User: My target is a heavy metal translocating P-type ATPase metal-binding domain-containing protein from Undibacterium, possibly just one domain: MHGFLITMISALSYLISRLPLPSAEKKSVVCFHCGERSRPSQTLYIQFNHAQQAVCCHGCLAILQAVEKNQMTADYLRARDELNPS

My starting binder is this nanobody: QVQLVESGGGLVQPGGSLRLSCAASGFAVSRYTMAWFRQAPGKEREGVSWLLPIGDVTTYVDSVKDRFTISRHNANNTVYLQMNMLKPEDTAIYYCAAIKLGINPTLPSRAEYWGQGTQVTVSS

Backbone model:
Amino acid sequence: MHGFLITMISALSYLISRLPLPSAEKKSVVCFHCGERSRPSQTLYIQFNHAQQAVCCHGCLAILQAVEKNQMTADYLRARDELNPS
Amino acid sequence: QVQLVESGGGLVQPGGSLRLSCAASGFAVSRYTMAWFRQAPGKEREGVSWLLPIGDVTTYVDSVKDRFTISRHNANNTVYLQMNMLKPEDTAIYYCAAIKLGINPTLPSRAEYWGQGTQVTVSS
């Protein structure tokens, strides 16, 4: 029984390990503003603080756009880290 | 205890103006993203304007952009919404909300504090 069960588990593990690794990365993207996850097909992107950043929705996008437009990216990053107790 | 109290709603003709106030107690409005949401009859509550706790950065939904202005007066711990060129579709209950920075600002369930709302009716 143990040898048969181990063999079946090993076969499943082998099959799972052959799945494309990119599919796990496709399942969720972390929002730069709020930390919530979104599927890649729903994810929006913005150039923020000299880098492309992912956001989960148009609301978080609008926040980052406003921060960039007002040249407040450094202040945003400091404040986000300091004002994030929950 | 924390409290948000909205005032300034009422009946106004199309093209008119109103200024809403949101008086806060129990926390500093300067430390939160302060927001106005509205809910029309039979519709979901939707955010319309946001004022970040950094540099008084503001953003608006497209439907109210250039007509509404959110502002803050820290000395009296009050947030305002100046509403100009009002349209019948602006008719709703308007709610003040406080949202921690780094939280999705569009989700009503994520706001930490809410006011009770003030009615705005735009009708001829």

Where do they meet?

Reply: The nanobody's CDR2 loop rests on a largely hydrophobic helical surface that includes target I63, A66, M72 and Y76. CDR3 shares that surface and also reaches target H33, C34 and E36. Numbering is sequential along each chain, with no antibody scheme. None of these binders has been made or tested, so all structures and outcomes are predictions.

User: Does V57I with K100R in the binder weaken the interaction?

Reply: No, the predicted interaction is essentially unaffected. In CDR2, I57 keeps valine's contacts with target A66, N70 and M72 and adds V67. In CDR3, K100 has no steady partner, whereas R100 hydrogen-bonds to the target's L83 backbone. The added contacts bring no clear benefit, so the starting design remains the template, the best so far on which replacements are made.

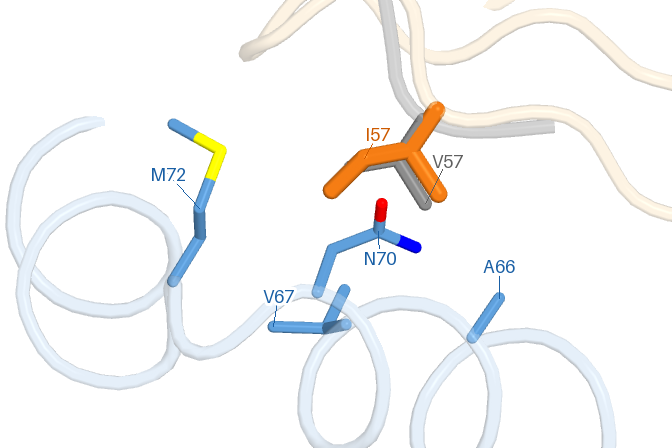
V57I beside target A66, V67, N70 and M72, with the old side chain gray, the new one orange and target residues blue. Only one of the repeated predictions is pictured each time, with dashes for its possible hydrogen bonds; only those that persist from model to model count as bonds in the text.

User: Can you tell me whether E112D improves affinity?

Reply: Yes, predicted affinity improves. This CDR3 side chain gets shorter and keeps its negative charge. Neither version touches the target steadily, so contacts don't explain the gain. D112 joins the template.

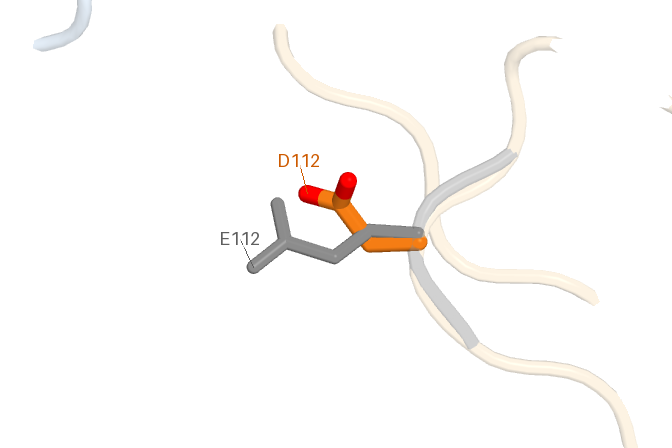
E112D, with no target residue close enough to draw.

User: Quick check on K100R alone: gain, loss, or wash?

Reply: A predicted wash. Lysine and arginine are both long and positive, and here each only grazes target N84. The template keeps K100.

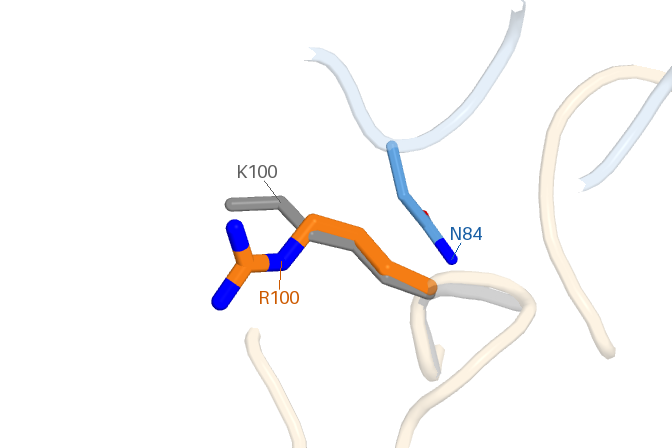
K100R beside target N84.

User: Is T106V likely to reinforce the interaction?

Reply: Yes, it is predicted to. In CDR3, T106 rests against target G59, while V106 only brushes C57 and G59. Binder N104 also loses its contact with target C60. Swapping a hydroxyl for a methyl may make this spot easier to shield from water, but the contacts alone don't explain the gain. V106 is carried forward.

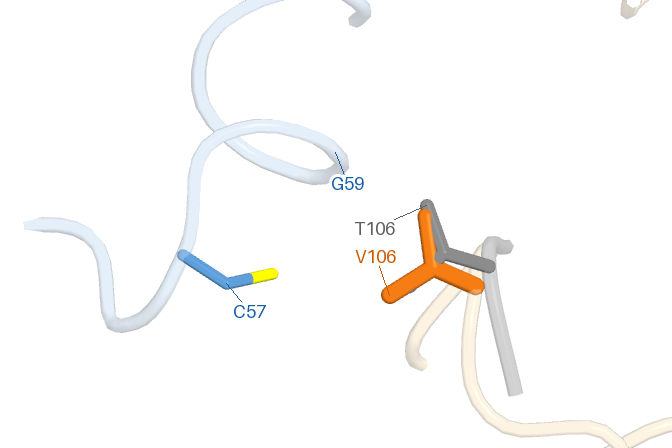
T106V beside target C57 and G59.

User: Does L101Y weaken the interaction?

Reply: Yes, predicted binding is far weaker. L101 in CDR3 lies against target Y76, A79 and R80 and makes a backbone hydrogen bond to N84. With tyrosine, the binder has no reliable placement, perhaps because the larger ring with its polar tip fits poorly. L101 stays.

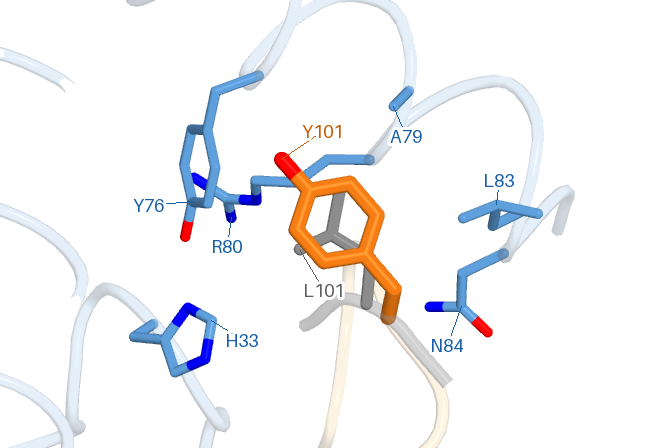
L101Y among target H33, Y76, A79, R80, L83 and N84.

User: Does L52V improve affinity?

Reply: No, predicted affinity drops sharply. L52 in CDR2 meets target I63, and the valine design has no dependable bound arrangement. Valine is also hydrophobic, but may be too short to reach. The template keeps L52.

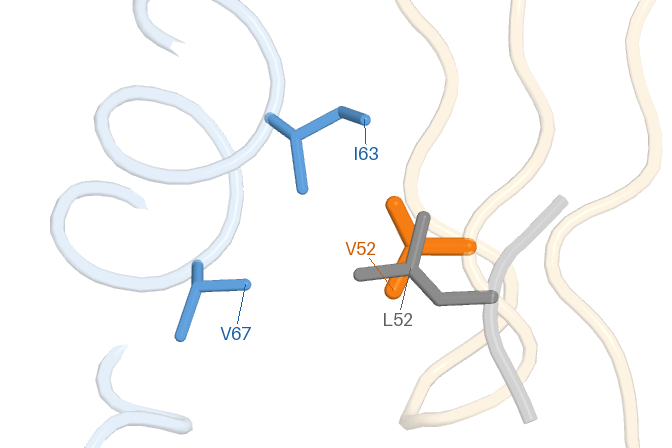
L52V beside target I63 and V67.

User: V57A with K100R: gain, loss, or wash?

Reply: A predicted loss. A57 still touches target A66 and N70 but gives up M72, while R100 grazes target L83 as well as N84. Since K100R alone is neutral, reduced packing at position 57 is the likelier cause. Neither replacement is kept.

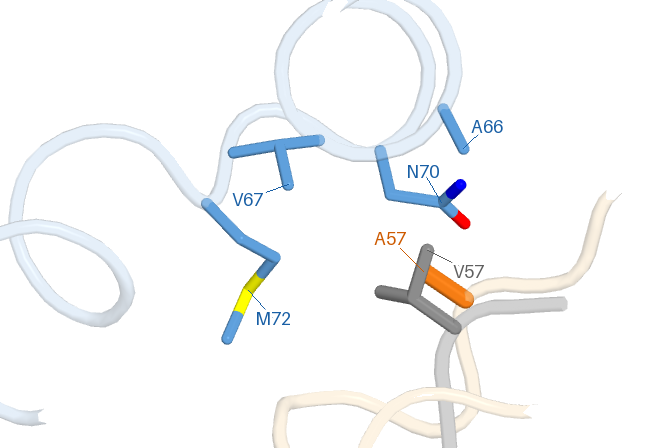
V57A beside target A66, V67, N70 and M72.

User: Is L101V with G102K likely to reinforce the interaction?

Reply: No, it is predicted to undermine it badly. In the template, L101 sits against the target helix and G102 lightly touches target H33, C34, R80 and N84. The new design cannot be placed with confidence. Valine may lose leucine's reach, or lysine may crowd a spot that suits glycine, but the effects can't be separated. Both are dropped.

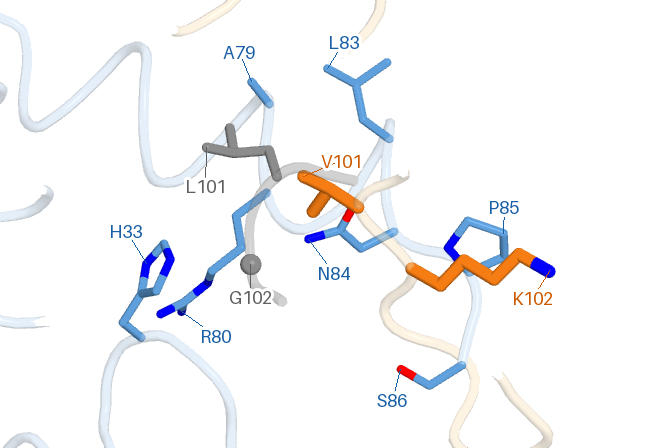
L101V and G102K laid onto the template's pose, near target H33, A79, R80, L83, N84, P85 and S86.

User: Does T33V with V57I weaken the interaction?

Reply: No, the modelled interaction tightens. Binder position 33, in CDR1, has no steady target contact before or after. I57 again adds target V67, while binder I54 loses target M72. Fuller hydrophobic packing may help, but V57I brings no gain in its earlier pairing and T33V is not isolated, so neither can take the credit. Both enter the template.

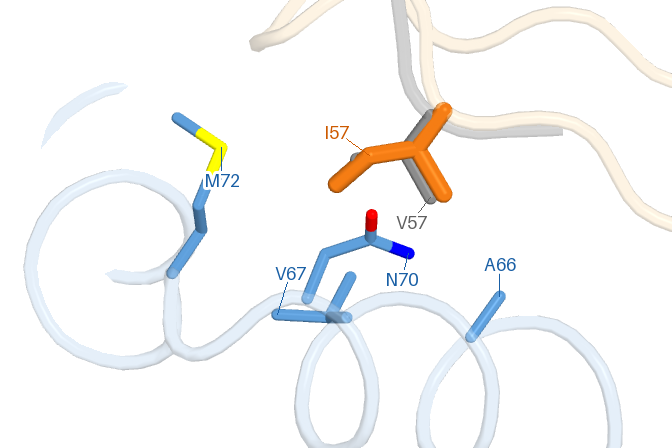
V57I beside target A66, V67, N70 and M72.

User: Could you tell me whether I54Y with N104D improves affinity?

Reply: No, predicted affinity falls steeply. I54 in CDR2 leans on target Y76, and N104 in CDR3 on target C34. With both replaced, no trustworthy complex emerges. Either the bulky ring or the new negative charge could be responsible. The template is unchanged.

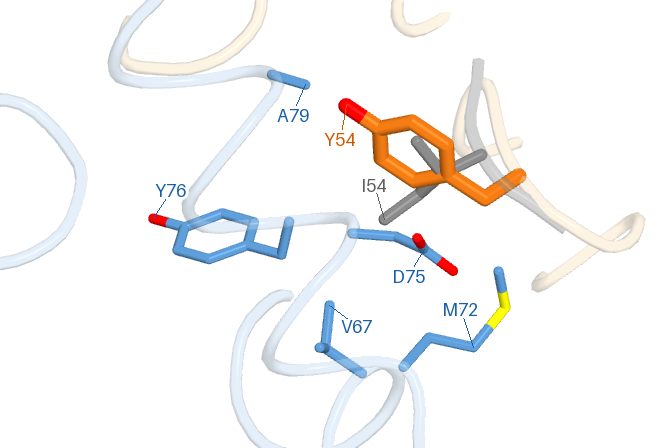
I54Y near target V67, M72, D75, Y76 and A79.

User: Quick check on P105A: gain, loss, or wash?

Reply: A large predicted loss. P105 in CDR3 nestles against target G59, C60 and I63, whereas alanine has no lasting contact. Binder I54 regains target M72, but L101 loses its backbone hydrogen bond to target N84. Proline's ring probably both fills this spot and holds the loop in shape. P105 stays.

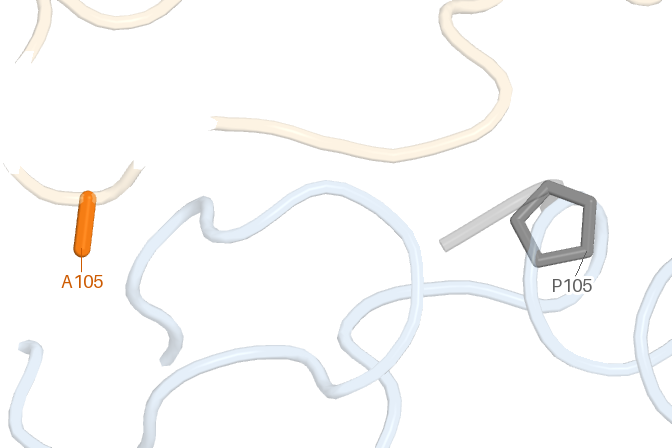
P105A, with the old binder laid onto the new pose and no target residue close enough to draw.

User: Is the interaction likely to be reinforced by L101F with V106S?

Reply: No, it is expected to be undermined. F101 keeps target Y76 and A79 and picks up L83, but loses R80 and the bond to N84. S106 trades valine's light contacts for a hydrogen bond to the target's G59 backbone, while binder I103 loses its backbone bond to target H33. This suggests a shifted loop, which either replacement could cause. Neither is kept.

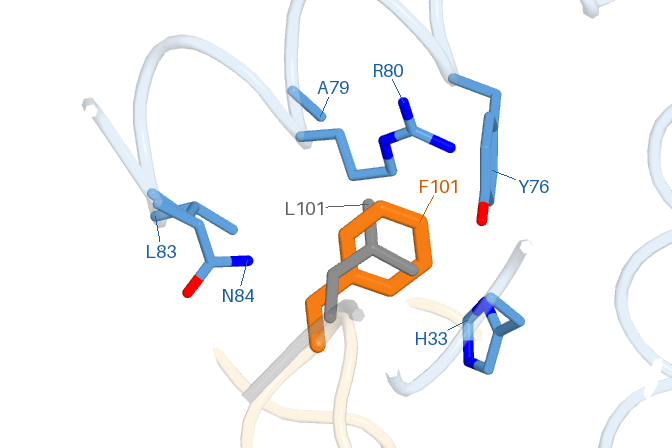
L101F among target H33, Y76, A79, R80, L83 and N84.

User: Does K100E weaken the interaction?

Reply: Yes, the predicted interaction weakens. K100 skims target L83 and N84, and E100 only N84. So small a contact change explains little. Since arginine is tolerated, the reversed charge may be the problem. K100 stays.

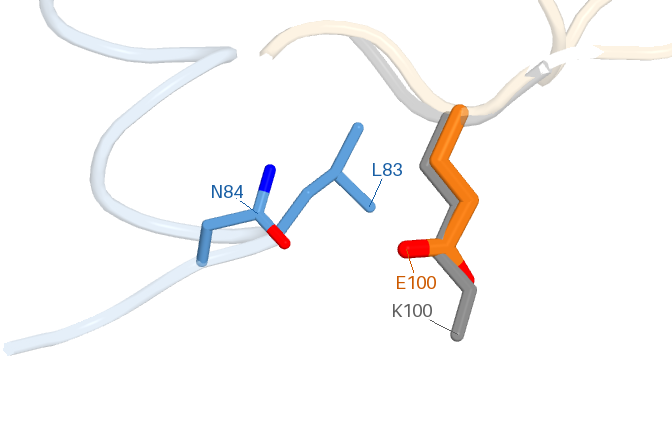
K100E beside target L83 and N84.

User: Does K100R with L101F improve affinity?

Reply: No, computed affinity drops. R100 rests on target P85 instead of brushing L83 and N84. F101 keeps leucine's contacts with target Y76, A79 and R80 but loses the backbone bond to N84. With K100R neutral on an earlier template, the aromatic ring is the likelier cause. Both are left out.

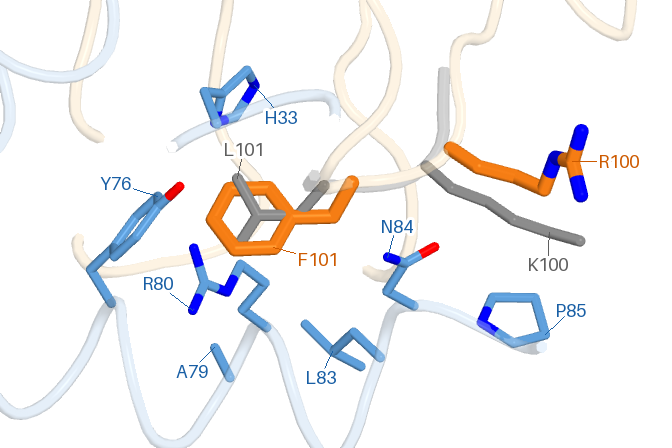
L101F and K100R near target H33, Y76, A79, R80, L83, N84 and P85.

User: I103P: gain, loss, or wash?

Reply: A heavy predicted loss. The backbone of I103, in CDR3, hydrogen-bonds to target H33, and the proline design finds no convincing position on the target. Proline lacks an amide hydrogen and restricts the backbone, so it may break that bond or bend the loop. I103 remains.

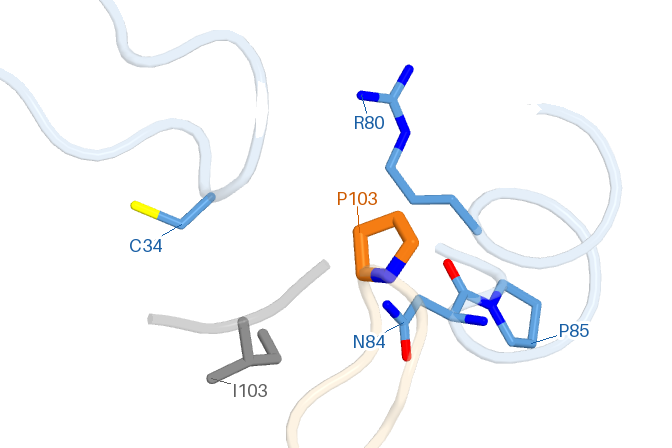
I103P laid onto the template's pose, near target C34, R80, N84 and P85.

User: Is P105D with V106L likely to reinforce the interaction?

Reply: No, the predicted interaction is severely undermined. P105 covers target G59, C60 and I63, with V106 just reaching target C57 and G59. After the replacements, the binder's placement is uncertain. Given the P105A result, losing proline may be enough, though the added charge or the larger leucine could contribute. Neither is adopted.

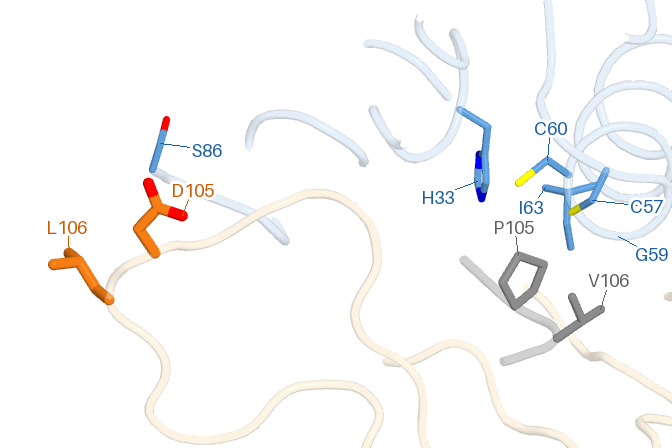
P105D and V106L laid onto the template's pose, near target H33, C57, G59, C60, I63 and S86.

User: Which design is best overall?

Reply: The one carrying T33V, V57I, T106V and E112D: QVQLVESGGGLVQPGGSLRLSCAASGFAVSRYVMAWFRQAPGKEREGVSWLLPIGDITTYVDSVKDRFTISRHNANNTVYLQMNMLKPEDTAIYYCAAIKLGINPVLPSRADYWGQGTQVTVSS

It is predicted to bind far better than the starting design, and its interface is modelled with confidence.

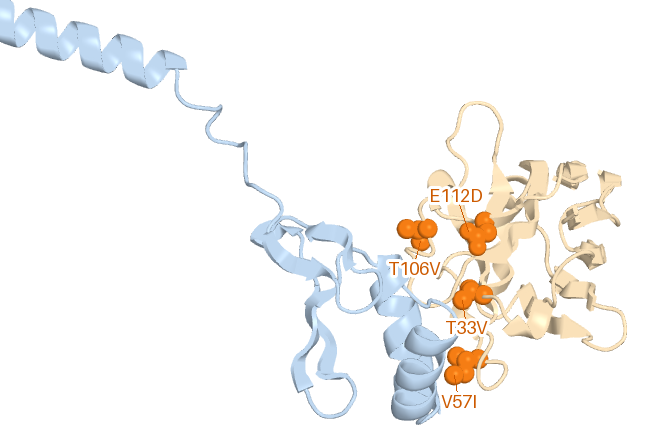
The whole final complex, with the target pale blue, the binder pale orange and the side chains that differ from the start as orange spheres.

User: What does this target want from a binder?

Reply: The predictions favor well-sized hydrophobic side chains along the target's helices: binder L52 on target I63, I54 on Y76, and I57 across A66, V67, N70 and M72. In CDR3, they favor leucine at 101 against target Y76, A79 and R80, and proline at 105 against target G59, C60 and I63.

The best design also keeps backbone hydrogen bonds from binder L101 to target N84 and from I103 to H33, plus a salt bridge from positively charged R110 to target E36. Binder T59 and N104 rest on target A62 and C34, respectively. The predicted gains come from conservative replacements: V106, D112, and V33 together with I57.

The predictions argue against shortening binder positions 52 or 57, an aromatic ring at 101, a negative charge at 100, adding proline at 103 and removing it at 105. L101V with G102K and I54Y with N104D are also disfavored, though only as pairs.